The binder covers a mostly helical surface of a MarR family transcriptional regulator from Burkholderiaceae, where aromatic and small polar residues lie among acidic ones. The binder is a nanobody, numbered sequentially rather than by an antibody scheme. All structures here are models, and every statement about binding is a prediction from the modeled interface, not a measurement.

Target: MKKKLARHKGQAVARAILDMDWQWSSHFGDLGLNDLNYSDLFCRMWVEPEDDFAKTALYEFMPGVSRRTAVRYVQELIDAGWLLETGSEADRRIKRVSLAVSIEERLEQFLAYVHQRFATLD

Starting nanobody: QVQLQESGGGLVQAGGSLRLSCAASGTTLSNYNAGWYRQAPGKERELVAGINTGDIEFYADSVKSRFTISRDNAKNTVYLQMNSLKPEDTAVYYCAAIRSRYNGSMYWGQGTQVTVSS

Predicted starting complex, target first:
């Protein structure tokens, strides 16, 4: 026999997922970042222990697009000032990339909402 | 052809109240998530309040208990009731209509100035 999730529990989870999508759109849609590839990128950068990354690492954080598209997306974010590119102290030719403070603040607000929202599920 | 038109901004003393309205044309606003954003000079735009298509409300911590978002589907209008206004609430307020994350559509009003004097 297959176990089934109780219907009301599945409805509660589905509503939380819709609310999560709503909150992403609300926090990032005004920047034109209402796309799963940006949520993959930012959430993966947040999960890793490092504060900055090589660009090639960022390209791997968006597995749903081609490498060429990932290169373009990352550069567009840098050009817009939402990712910050800096040189390393050891070698200024080595460029590291981090989240801009404004993006960190938006992402923190989104993650706090989702954390609280999913904590209320039975 | 979706158009949003905000109204109700103005000058008010601290502790006062204002009600912002956002009337939509060219669409049925109840099919959208709606939000109010604000931007003060020299600051990043911030989400103030939101209401989804299921009428679930969201509020930024800075305005909780003081601001109330609501929707009147018969008038195709979203409201922001702002009570106990503070000088730090001074900003241009924008209404937005937001579809799903994948649709990418986000429609904006022109903004209305709210100025709270001390």
């Amino acid at each position: 026999m297959k176990k089934k999730l109780a219907r009301h529990k599945g409805q509660a989870v589905a509503r939380a997922i819709l609310d999560m999508d709503w909150q992403w759109s609300s926090h990032f849609g005004d920047l034109g970042l209402n796309d799963l590839n940006y949520s993959d990128l930012f959430c993966r950068m947040w999960v890793e222990p490092e504060d900055d990354f090589a660009k090639t690492a960022l390209y791997e954080f968006m597995p749903g697009v081609s490498r060429r598209t990932a290169v373009r997306y990352v550069q567009e974010l840098i050009d817009a000032g939402w990712l910050l590119e800096t040189g390393s102290e050891a070698d200024r030719r080595i460029k590291r990339v981090s989240l801009a403070v404004s993006i960190e603040e938006r992402l923190e607000q989104f993650l706090a909402y989702v954390h609280q929202r999913f904590a209320t599920l039975d | 052809q979706v158009q949003l038109q905000e109204s109700g901004g103005g000058l008010v003393q601290a502790g006062g109240s204002l009600r912002l309205s956002c009337a939509a044309s060219g669409t049925t606003l109840s099919n959208y998530n709606a939000g109010w954003y604000r931007q003060a000079p020299g600051k990043e735009r911030e989400l103030v309040a939101g209401i989804n298509t299921g009428d679930i409300e969201f509020y930024a911590d800075s305005v909780k208990s003081r601001f109330t978002i609501s929707r009147d589907n018969a008038k195709n209008t979203v409201y922001l009731q702002m009570n106990s206004l503070k000088p730090e609430d001074t900003a241009v307020y924008y209404c937005a209509a937001i579809r799903s994350r994948y649709n990418g559509s986000m429609y904006w009003g022109q903004g209305t100035q709210v100025t709270v004097s001390s």

Each trial is made on, and compared with, the parent sequence, meaning the best design so far. Edited residues always belong to the binder.

## Trial 1

Q: What does Ile98Ala do in CDR3?

A: It is predicted to bind far worse. Ile98 rests against target Ser25, whereas the alanine variant has no reliable pose. The shorter side chain probably leaves a gap.

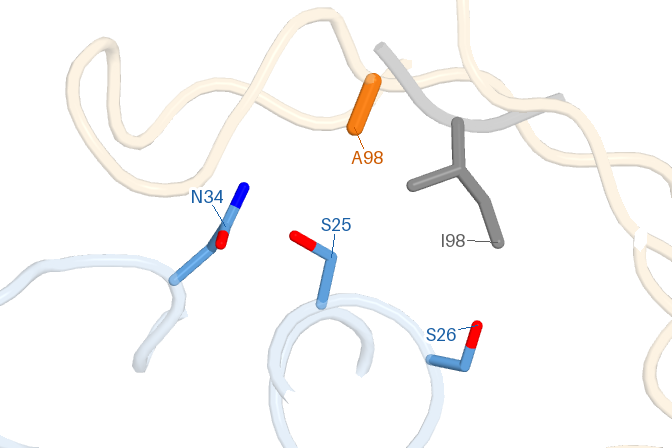
Ile98Ala near target Ser25, Ser26 and Asn34, with the old side chain gray, the new one orange and target residues blue. Dashes in these pictures mark polar contacts in a single prediction; the text follows the consensus of the predictions, so the two can differ.

## Trial 2

Q: How does Asn33Ser in CDR1 fare with Arg99Tyr in CDR3?

A: Predicted binding is weaker. In the parent sequence, Asn33 lies against target Trp22 and Arg99 only grazes target Ser25. The variant cannot be placed confidently, and neither edit can be singled out.

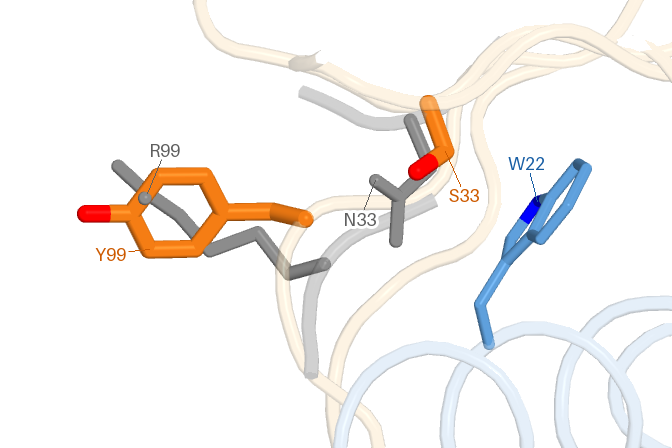
Asn33Ser and Arg99Tyr, with target Trp22.

## Trial 3

Q: What follows from Arg101Leu and Met106Thr in CDR3?

A: The pair is expected to reduce affinity greatly. Arg101 forms a salt bridge with target Asp21 and contacts Trp24, Asn34 and Leu36, while Met106 covers target Gly29 and Asp30. The new pose is uncertain, but leucine cannot pair with a charge and threonine has less reach, so both may contribute.

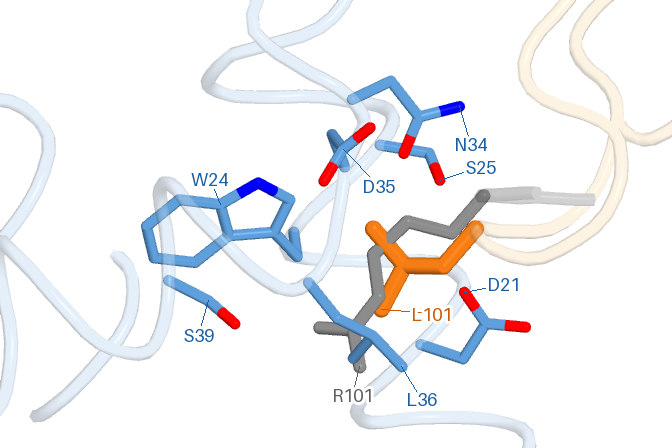
Arg101Leu near target Asp21, Trp24, Asn34 and Leu36.

## Trial 4

Q: What is the effect of Ile56Leu in CDR2?

A: Predicted binding is about the same. Leucine sits against target Trp22, which isoleucine only brushes. Elsewhere, binder Glu44 gains a hydrogen bond to target Ser102, and binder Phe58 loses target Tyr113. These shifts may offset one another, and the edit is not kept.

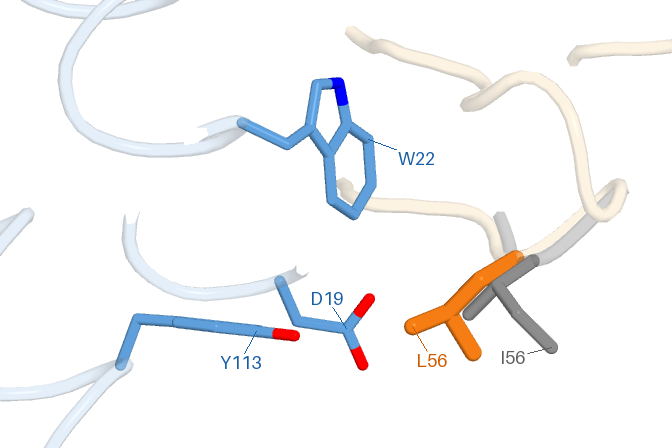
Ile56Leu near target Asp19, Trp22 and Tyr113.

## Trial 5

Q: How does Asn33Met fare alone?

A: It is predicted to bind worse. Asparagine contacts target Trp22, but with methionine no dependable pose emerges. A greasier side chain might seem suited to tryptophan, yet asparagine's particular size or polarity may matter more.

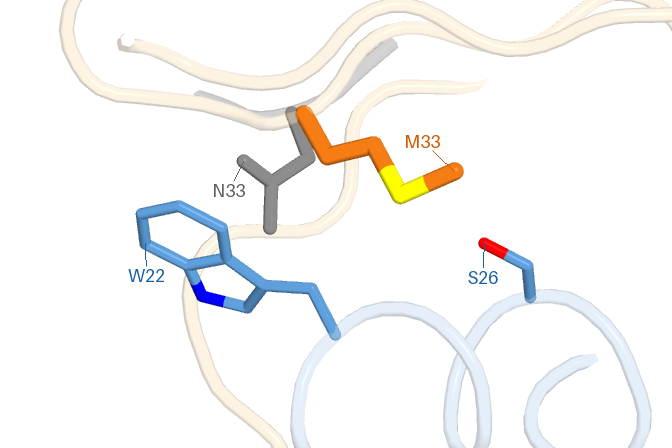
Asn33Met near target Trp22 and Ser26.

## Trial 6

Q: What happens with Asn33Leu plus Ile51Arg in CDR2?

A: Predicted binding is much weaker. Asn33 lies against target Trp22, Ile51 hardly reaches it, and the variant's placement is unresolved. Position 51 usually faces a nanobody's core, where a charge could disturb the fold, although either edit may be responsible.

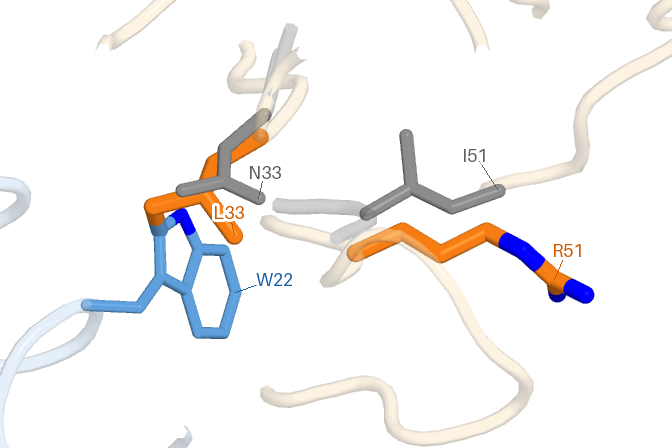
Asn33Leu and Ile51Arg, with target Trp22.

## Trial 7

Q: What do Tyr102Gln and Gly104Phe do in CDR3?

A: They are expected to enhance affinity and are carried forward. Gln102 gives up tyrosine's contact with target Leu36. Phe104 spreads over target Ser25, Gly29 and Asn34, where glycine only skims Asn34. A flat ring plausibly suits these small residues, though the edits are not tested separately.

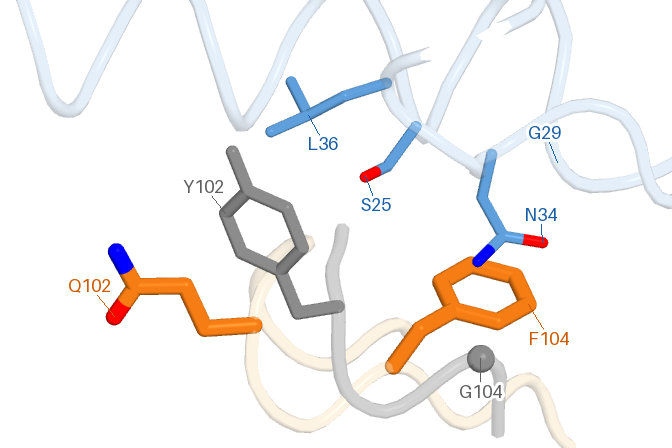
Gly104Phe and Tyr102Gln near target Ser25, Gly29, Asn34 and Leu36.

## Trial 8

Q: How does Ile56Leu combine with Phe104Ile?

A: The variant is predicted to bind worse. Position 56 contacts target Trp22 either way. Ile104 keeps target Gly29 and Asn34 but misses Ser25, and binder Arg101 loses its salt bridge to target Asp21. Since Ile56Leu made little difference earlier, removing the ring is the likelier cause.

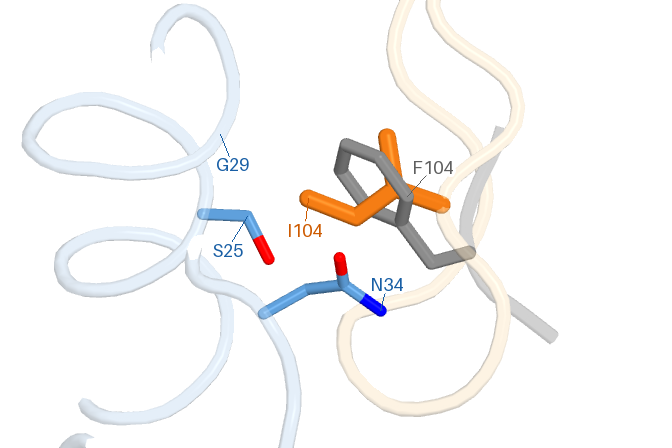
Phe104Ile near target Ser25, Gly29 and Asn34.

## Trial 9

Q: What results from Phe58Ile in CDR2 with Phe104Gly?

A: A large reduction in affinity is expected. Ile58 retains target Trp22, Gln23 and Tyr113 but loses His27, while Gly104 leaves Ser25 and Gly29 and scarcely meets Asn34. Packing on target Ser26 and Asp30 also thins, suggesting that removing both rings loosens the wider interface.

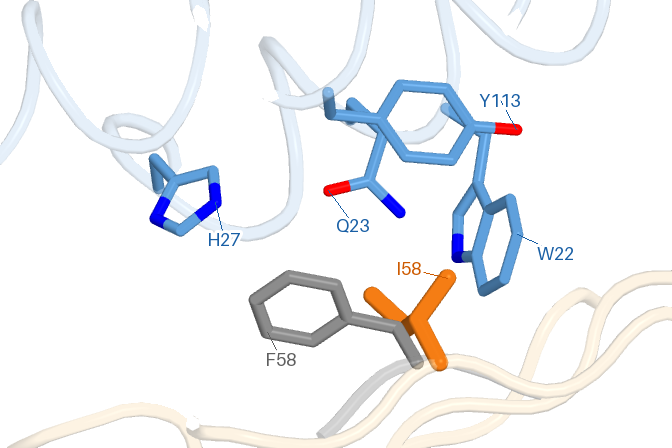
Phe58Ile near target Trp22, Gln23, His27 and Tyr113.

## Trial 10

Q: How do Asn52Tyr and Phe58Gln fare in CDR2?

A: Predicted binding is far weaker. Asn52 hydrogen-bonds to target Asp19 and touches Trp22, while Phe58 sits among target Trp22, Gln23, His27 and Tyr113. The variant has no trustworthy pose. Tyrosine may be too bulky for the first site, or glutamine too polar for the second.

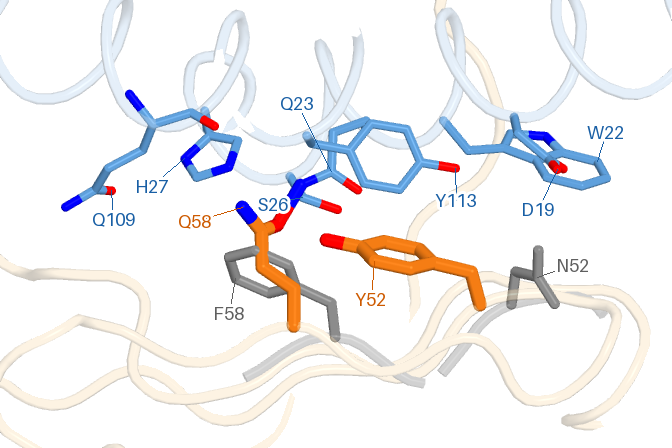
Phe58Gln and Asn52Tyr near target Asp19, Trp22, His27 and Tyr113.

## Trial 11

Q: What is the effect of Ile98Thr with Met106Val?

A: The pair is predicted to bind much worse. Ile98 lightly touches target Ser25 and Ser26, and Met106 covers target Gly29 and Asp30. Neither replacement holds a stable contact, probably because both are too short. Binder Glu44 gains a salt bridge to target Arg106, which apparently cannot compensate.

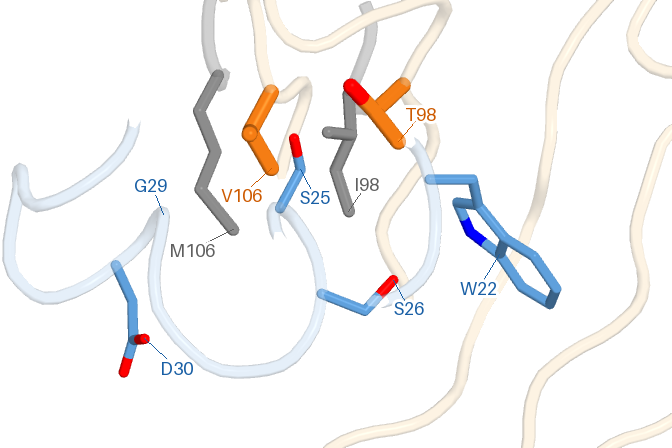
Met106Val and Ile98Thr near target Ser25, Ser26, Gly29 and Asp30.

## Trial 12

Q: What does Phe58Trp do?

A: Predicted binding is stronger, and the edit joins the parent sequence. Tryptophan keeps the contacts with target Trp22, Gln23, His27 and Tyr113 and reaches Gln109, while binder Ile98 settles onto target Ser26. The broader ring likely fills this aromatic patch more fully.

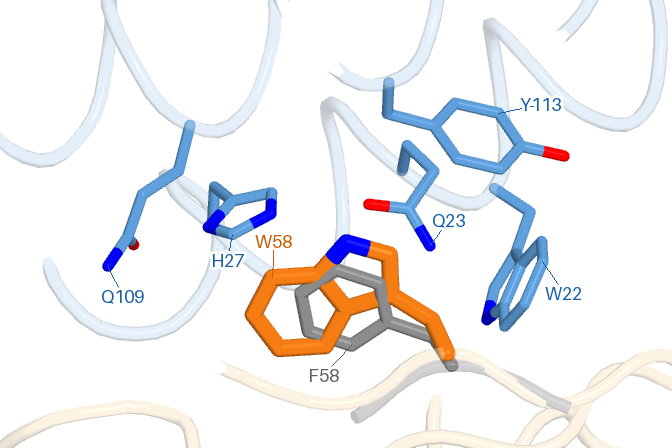
Phe58Trp near target Trp22, Gln23, His27, Gln109 and Tyr113.

## Trial 13

Q: How does Met106Asp fare?

A: It is expected to reduce affinity sharply. Methionine lies over target Gly29 and Asp30, whereas aspartate makes no lasting contact, and binder Phe104 loses Gly29 too. Like threonine and valine, aspartate probably lacks the reach, and target Asp30 may also repel its charge.

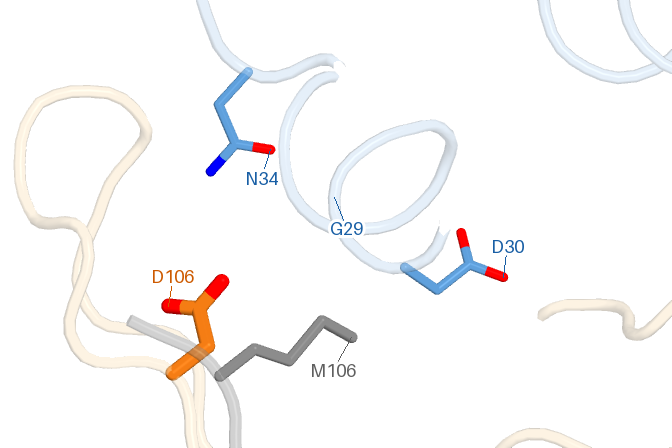
Met106Asp near target Gly29, Asp30 and Asn34.

## Trial 14

Q: What follows from Ile98Phe and Ser105Thr in CDR3?

A: The variant is predicted to bind better, and both edits are kept. Phe98 extends from target Ser26 to Trp22 and Ser25, and binder Arg101 adds packing and a backbone hydrogen bond with target Asn34. Position 105 has no consistent contact before or after, so the ring is the more plausible contributor, though it is not tested alone.

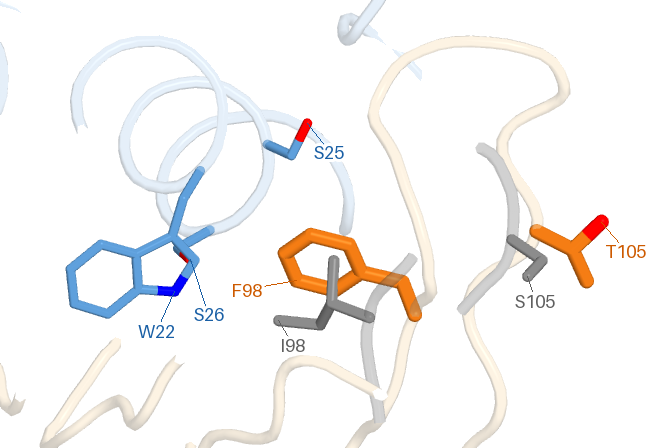
Ile98Phe and Ser105Thr, with target Trp22, Ser25 and Ser26.

## Trial 15

Q: What happens with Glu57Trp and Trp58Leu in CDR2?

A: Predicted binding weakens greatly. Position 57 only brushes target Trp22 with either side chain. Leu58 keeps target Trp22 and Gln23 but loses His27 and Tyr113, so a tryptophan next door does not appear to replace the one removed.

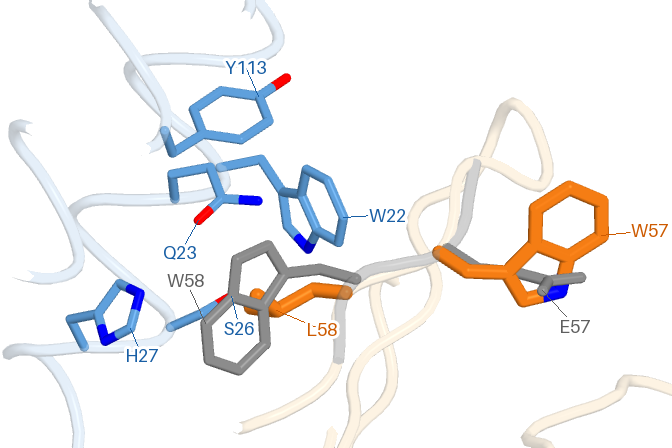
Trp58Leu and Glu57Trp near target Trp22, Gln23, His27 and Tyr113.

## Trial 16

Q: How does Trp58Tyr combine with Phe104Gly?

A: The pair is expected to reduce affinity. Tyr58 preserves contact with target Trp22, Gln23, His27 and Tyr113. Gly104 loses target Ser25, Gly29 and Asn34, and binder Arg101 loses its hold on Asn34. This points toward position 104, although the smaller ring at 58 may contribute.

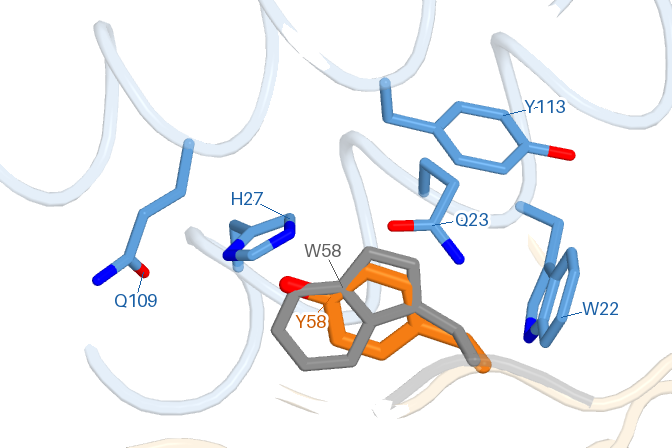
Trp58Tyr near target Trp22, Gln23, His27 and Tyr113.

## The resulting design

The best design comes from trial 14 and carries Phe58Trp, Ile98Phe, Tyr102Gln, Gly104Phe and Ser105Thr. It is predicted to bind far better than the starting nanobody, with a confidently modeled interface.

Final nanobody: QVQLQESGGGLVQAGGSLRLSCAASGTTLSNYNAGWYRQAPGKERELVAGINTGDIEWYADSVKSRFTISRDNAKNTVYLQMNSLKPEDTAVYYCAAFRSRQNFTMYWGQGTQVTVSS

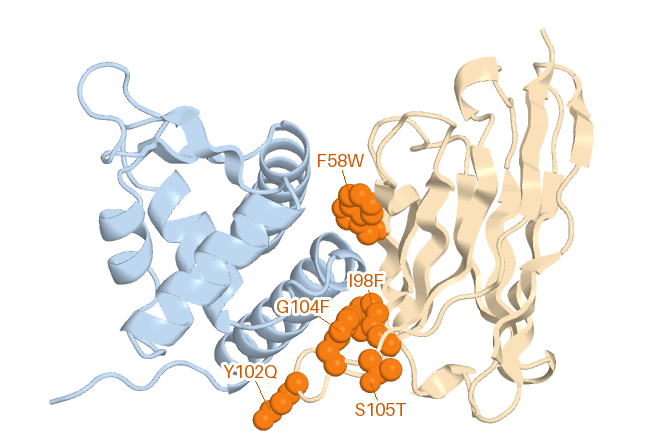
The final complex, with the target pale blue, the binder pale orange and side chains that differ from the start as orange spheres.

## What this target wants

The predictions favor aromatic rings at three binder positions: tryptophan at 58 against target Trp22, Gln23, His27 and Tyr113; phenylalanine at 98 over target Trp22, Ser25 and Ser26; and phenylalanine at 104 over target Ser25, Gly29 and Asn34. Support is most direct at 58, since the other two arrive in paired edits.

They also favor keeping binder Asn33 beside target Trp22 and the long, uncharged Met106 over target Gly29 and Asp30. Binder Arg101 pairs with target Asp21 and binder Asn52 with target Asp19, though neither is changed alone. Framework residues Tyr37, Arg45, Leu47 and Trp108, never edited, cover target Ser26, His27 and Asp30, with Arg45 supplying a salt bridge to Asp30.

The models argue against nonaromatic residues at 58 and 104, small ones at 98, replacing Asn33, and short or acidic side chains at 106.